Interviewer: The target is keto-hydroxyglutarate-aldolase/keto-deoxy-phosphogluconate aldolase from Cyanophyceae.

Target sequence: MSNVQVSICIDDAHLSQIEQIAQKLQSSGMKVTQTLANIGIINGSISSEQLNHIAQIEGVETVERQQTYQLNPPSSHIQ

Starting binder: SEEEEAIELLKRLLAEKKFSAEDVREIMAVFREMMPKTAEKVFEKFEKNGGEEVMEEFLEFIEKMAQ

Predicted structure:
Amino acid sequence: MSNVQVSICIDDAHLSQIEQIAQKLQSSGMKVTQTLANIGIINGSISSEQLNHIAQIEGVETVERQQTYQLNPPSSHIQ
Amino acid sequence: SEEEEAIELLKRLLAEKKFSAEDVREIMAVFREMMPKTAEKVFEKFEKNGGEEVMEEFLEFIEKMAQ
């Protein structure tokens, strides 16, 4: 089992509490890598088994798995 | 339209940070297709709050995803 990269969207009513929500996500096993406080998104990684749990945390509107987008094919050094 | 204005602002900001306009359009299209709920949140905030802080956060987000 491995961690997945996720984006957590925070509803507007809880936006002022985004740092507290990030701490709750960390306590639930998420490695928070980025908090976008003006948009209301928390990015990070978590085990795929924990996705349903963090989706139920108060203030979390959605949980989306990030897709890796690369501007060039893998193993290419041309940009 | 408001979407067209958002795209034009993003192009200007990305030109200052070395993304081409074609890169931006590609990234926007892929982002909407791959993460539609997150993309909708970003563009709603752009409409409500106006430009630069939301776009700066979006650019940071895209740069991290592209790594």

Designer: Every structure and effect described here is computed, not measured.

Interviewer: Does the first candidate, V30P/E57D in the binder, favour or disfavour binding?

Designer: Neither, by prediction, so the starting binder remains the template. Position 30 has no steady contact before or after. In helix 4, the shorter D57 keeps glutamate's hydrogen bonds to the target loop at N38 and I39.

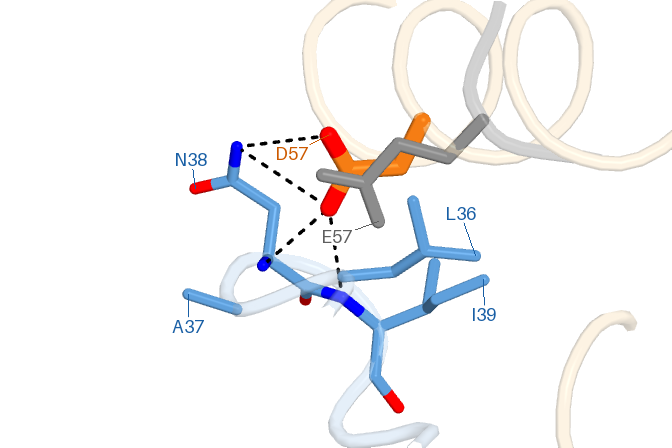
E57D beside target L36, A37, N38 and I39, with the old side chain gray, the new one orange and target residues blue. The close-ups each come from a single predicted structure, whose polar contacts are dashed; the discussion ignores those that don't recur across predictions.

Interviewer: What does M34L/M35A/V42A/A66M do to affinity?

Designer: It leaves predicted affinity about the same. Binder positions 34 and 35 largely let go of target Q67 and Q66, while A42 still meets target I39 and M66 settles against target Y69. Losses and gains may cancel.

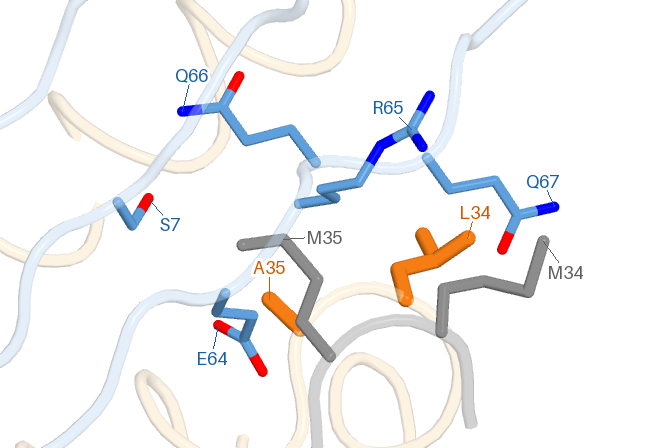
M34L and M35A near target E64, Q66 and Q67.

Interviewer: Does M34Q/F58Y reduce affinity?

Designer: No, predicted affinity seems steady. The binder's Q34, in helix 2, swaps packing for hydrogen bonds to target Q66 and the Q67 backbone, with no evident benefit. Tyrosine at 58, like phenylalanine, only grazes target I39.

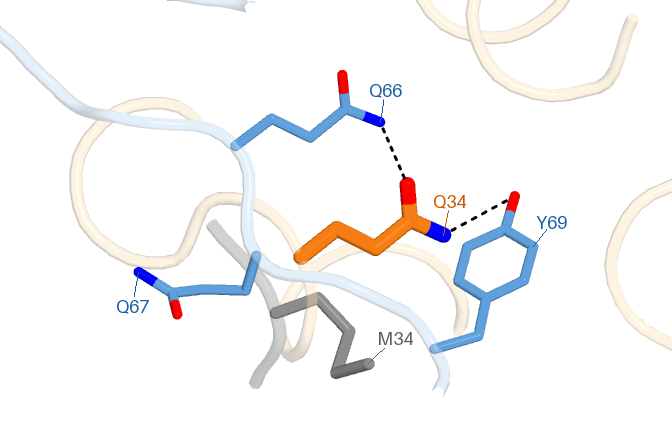
M34Q near target Q66, Q67 and Y69, with the old binder laid onto the new pose.

Interviewer: Would E26M be a gain or a loss?

Designer: Neither is predicted. This helix 2 position makes no lasting contact with the target as glutamate or methionine.

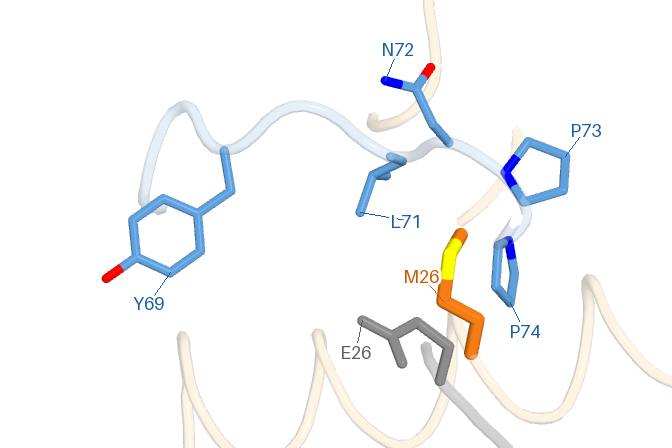
E26M with target Y69, L71 and N72.

Interviewer: Comment on whether M35H favours binding.

Designer: It favours predicted binding and becomes the template. Methionine in this binder loop only packed against target Q66. Histidine, with its polar ring, also hydrogen-bonds to Q66 and lies against target Y69. The binder's T38 gains a bond to Q66 too, and these additions plausibly explain the improvement.

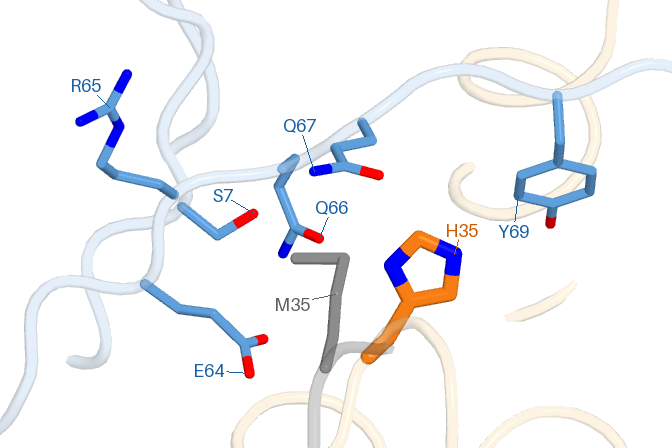
M35H near target Q66 and Y69.

Interviewer: What does M34I/T38A/E57D do to affinity?

Designer: It sharply reduces predicted affinity. In helix 3, alanine lacks the hydroxyl of T38, and the hydrogen bonds to target E64 and Q66 disappear, along with packing on target I41. D57 makes fewer backbone bonds, while I34 adds contact with target Q67. I suspect T38A, though it is not isolated here.

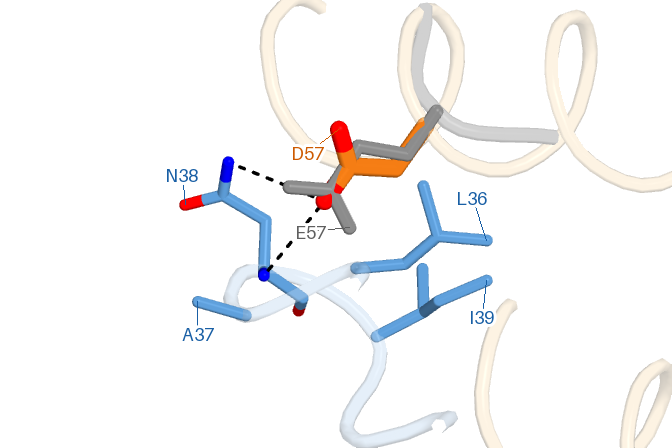
E57D beside target L36, A37, N38 and I39.

Interviewer: Does E33P/E57D/E60K reduce affinity?

Designer: No, predicted affinity increases, and this is the new template. The binder's E60 hardly reached the target, whereas K60 packs against target L36 and hydrogen-bonds through its backbone to target Q34. P33 makes no steady contact, and D57 again makes fewer bonds. Lysine is a plausible contributor, but the three share the credit.

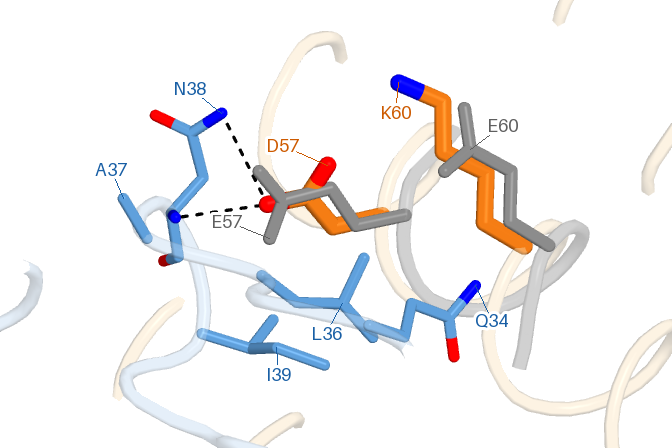
E57D and E60K near target Q34, L36 and N38.

Interviewer: Would H35M/I62L/M65Q/Q67R be a gain or a loss?

Designer: A predicted loss. Returning to methionine gives up histidine's bond and packing with target Q66. The binder's Q65 bonds to that glutamine instead, and its L62 and R67 form backbone bonds with target Y69, but these apparently fail to compensate.

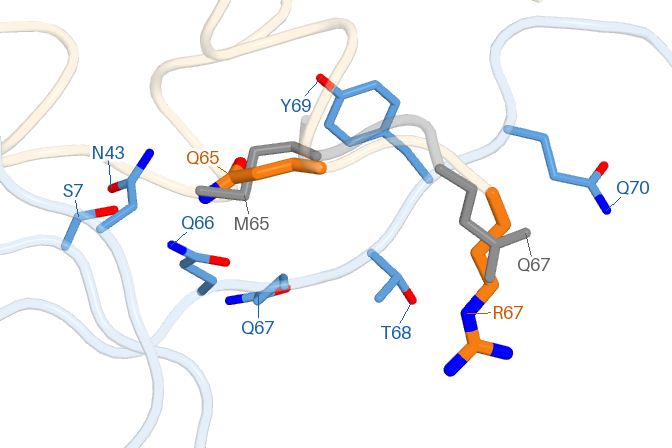
M65Q and Q67R near target Q66, T68 and Y69.

Interviewer: Is E3Q/F61Y favourable or unfavourable for binding?

Designer: Strongly unfavourable in the prediction. The binder's Q3 gains contact with target Y69, and Y61 adds target I41 to phenylalanine's partners, L36 and N43. However, binder H35 and T38 lose their bonds to target Q66, and K60 its bond to target Q34. Perhaps the added hydroxyl suits this largely nonpolar patch poorly.

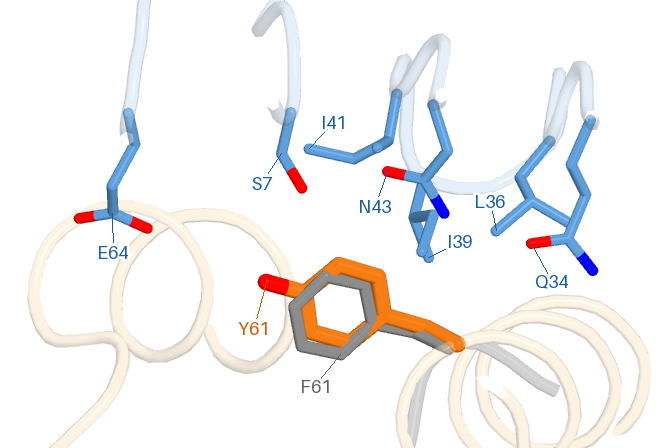
F61Y near target L36, I41 and N43.

Interviewer: What does K45M do to affinity?

Designer: It leaves predicted affinity much as it was. This helix 3 position loses its salt bridge to target D12 but still packs against target I39, so that bridge seems dispensable. The template keeps lysine.

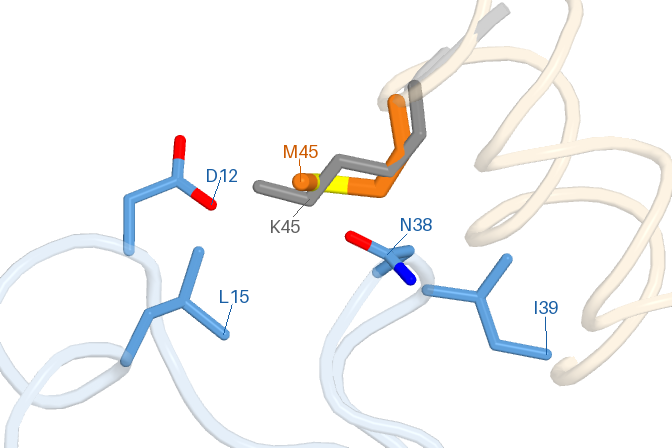
K45M near target D12 and I39.

Interviewer: Does T38A/K45M reduce affinity?

Designer: Yes, predicted affinity decreases. Since K45M alone was neutral, this points to T38A. Alanine again loses the bonds to target E64 and Q66 and scarcely reaches target I41. Threonine probably fits because it offers a hydroxyl and a methyl where polar and nonpolar surfaces meet.

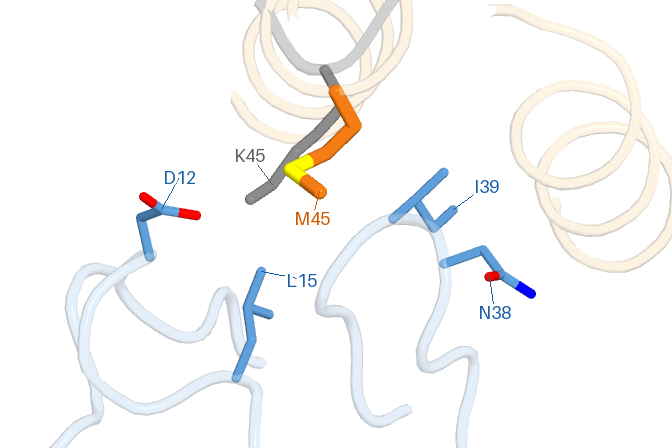
K45M near target D12, L15 and I39.

Interviewer: Would K37R/K41I/A66S/Q67I be a gain or a loss?

Designer: The prediction is a loss. The binder's I41 packs against target C9 but cannot replace lysine's salt bridges to target D12 and E61, a likely cost. R37 keeps the backbone bond to target E64 but leaves T62. At the binder's tail, S66 loses target Y69 while I67 gains a backbone bond to it.

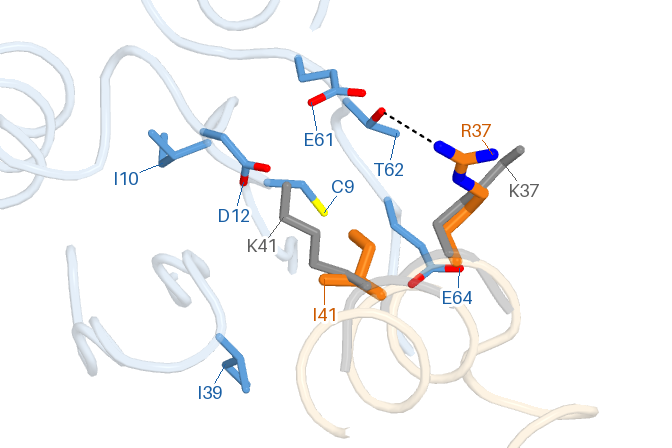
K37R and K41I near target C9, D12, E61, T62 and E64.

Interviewer: Comment on how M34I/H35A/T38A affects binding.

Designer: It disfavours predicted binding. The binder's I34 gains a backbone bond with target Q67, but both alanines lose their bonds to target Q66, and A38 holds target E64 only through its backbone. That fits the earlier T38A results, although H35A may contribute.

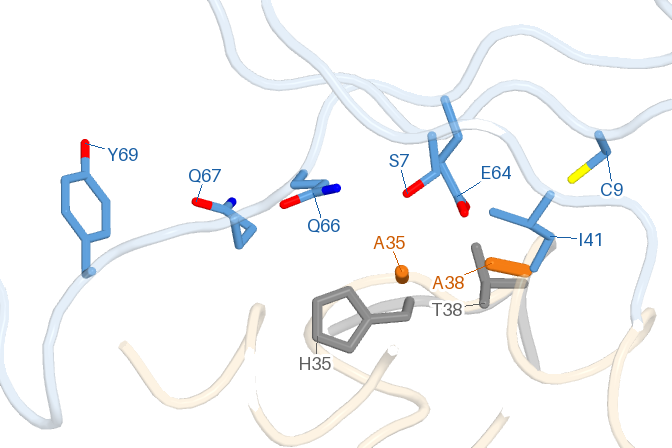
T38A and H35A near target I41, E64 and Q66.

Interviewer: What does E53Y/F61L do to affinity?

Designer: Predicted affinity falls a long way. The binder's Y53 rests against target N38 as glutamate did, and L61 trades target N43 for I41 while keeping L36. Binder H35 and T38 lose their bonds to target Q66. The contacts don't reveal which edit is responsible.

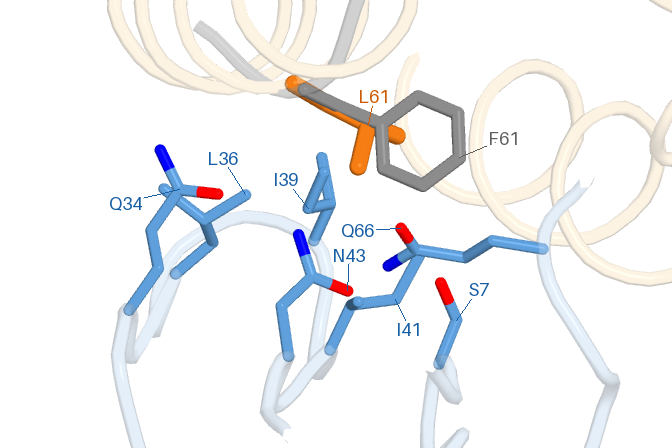
F61L near target L36, I41 and N43.

Interviewer: Does F58I/F61L reduce affinity?

Designer: No, predicted affinity rises, making this the template. The pose shifts, and the binder's I58 and L61 both pack against target I39, which F58 only brushed. Binder H35 loses its bond to target Q66, so that bond is not essential. The two aliphatic side chains may fit well together, and the effect of F61L seems to depend on its companion edit.

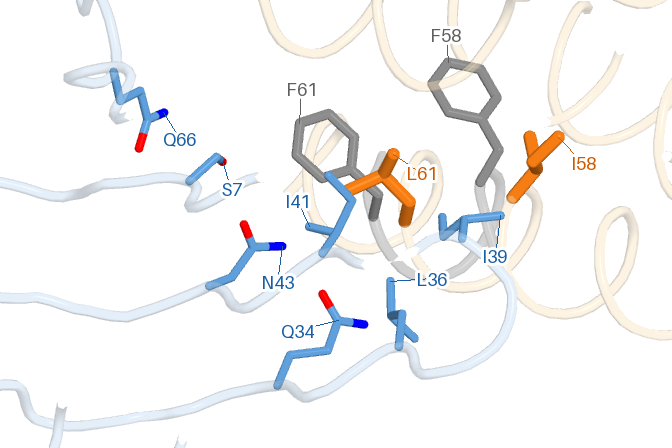
F61L and F58I near target L36 and I39.

Interviewer: Would K45Y/K60L be a gain or a loss?

Designer: A large predicted loss, with no reliable placement on the target. In the template, K45 bonds to target D12 and the I10 backbone, and K60 lies against target L36. Methionine was tolerated at 45, so tyrosine's bulk or the loss of K60 may matter, but there are no new contacts to judge from.

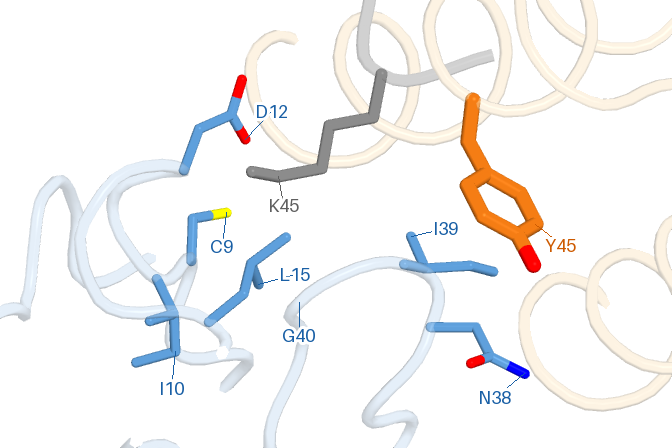
K45Y with target I10, D12 and I39.

Interviewer: Does K37L/E53L/V54I/K60F favour or disfavour binding?

Designer: It strongly disfavours predicted binding, and the binder's position is again uncertain. The original residues touched target E64, N38, I39 and L36. Three charged side chains turn hydrophobic at once, and like the previous candidate this one replaces K60, which is only suggestive.

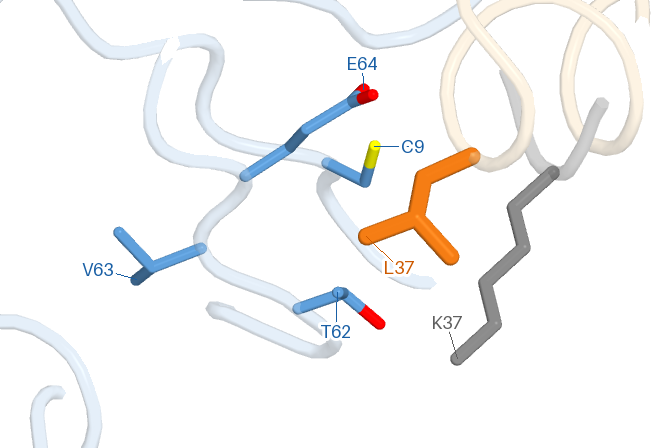
K37L with target T62 and E64.

Interviewer: What does M34I/H35A/K45M/M65L do to affinity?

Designer: It raises predicted affinity, and all four edits enter the template. The binder's A35 gives up target Q66, but I34 and the previously disengaged position 65 now pack there, and I34 forms a backbone bond with target Q67. M45 loses lysine's polar bonds yet stays on target I39, while binder K41 regains target D12. M34I/H35A fared badly alongside T38A, so keeping threonine may matter, though the template differs too.

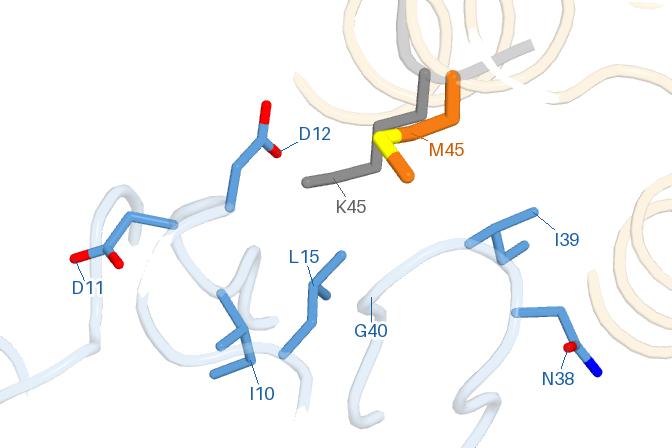
K45M near target I10, D12 and I39.

Interviewer: Does A35L/L61F reduce affinity?

Designer: No, predicted affinity holds steady, and the template stays. The binder's L35 reaches target S7, E64 and Q66, which alanine largely missed. F61 picks up target I41 and N43, but binder positions 54, 58 and 61 all lose target I39, possibly offsetting the gains.

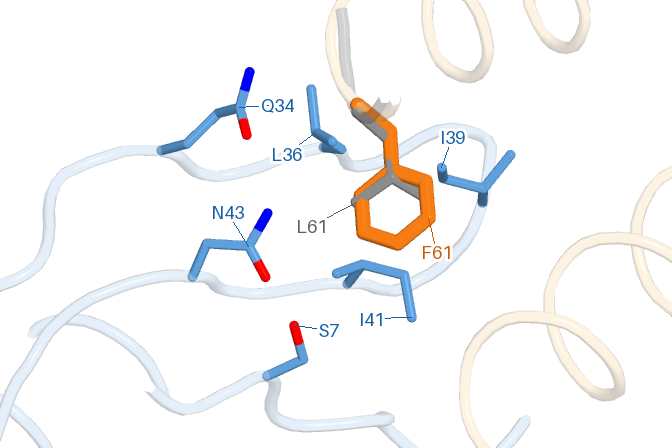
L61F near target L36, I39, I41 and N43.

Interviewer: Which design is best overall?

Designer: The template ending with M34I/H35A/K45M/M65L, which also carries E33P/E57D/E60K and F58I/F61L. It is predicted to bind far better than the start, with a confidently modelled interface.

Final binder: SEEEEAIELLKRLLAEKKFSAEDVREIMAVFRPIAPKTAEKVFEMFEKNGGEEVMEDILKLIEKLAQ

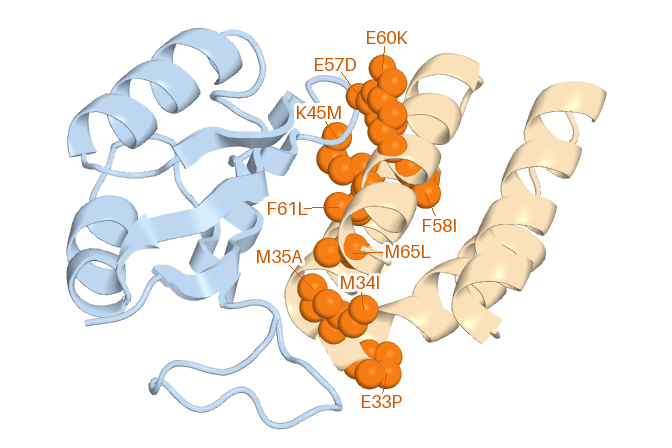
The final complex, with the target pale blue, the binder pale orange and side chains that differ from the start as orange spheres.

Interviewer: What does this target want from a binder?

Designer: The predictions favour threonine at binder position 38, bonding to target E64 and packing against target I41, with K37 holding E64 through its backbone. They favour positive charge at binder 41 and 48, facing target D12 and, for 41, E61. Either lysine or methionine serves at 45.

Around target L36 and I39, they favour aliphatic side chains at binder 54, 58 and 61, although phenylalanine at 61 is tolerated. Aspartate or glutamate at 57 bonds to the target's N38 loop, and lysine at 60 meets target Q34 and L36. Target Q66 takes either histidine at binder 35 or packing from I34 and L65.

The clearest thing to avoid is alanine at 38. Candidates with isoleucine at 41, tyrosine at 45, 53 or 61, or hydrophobic residues at 60 are also predicted to do worse, though each carried other edits.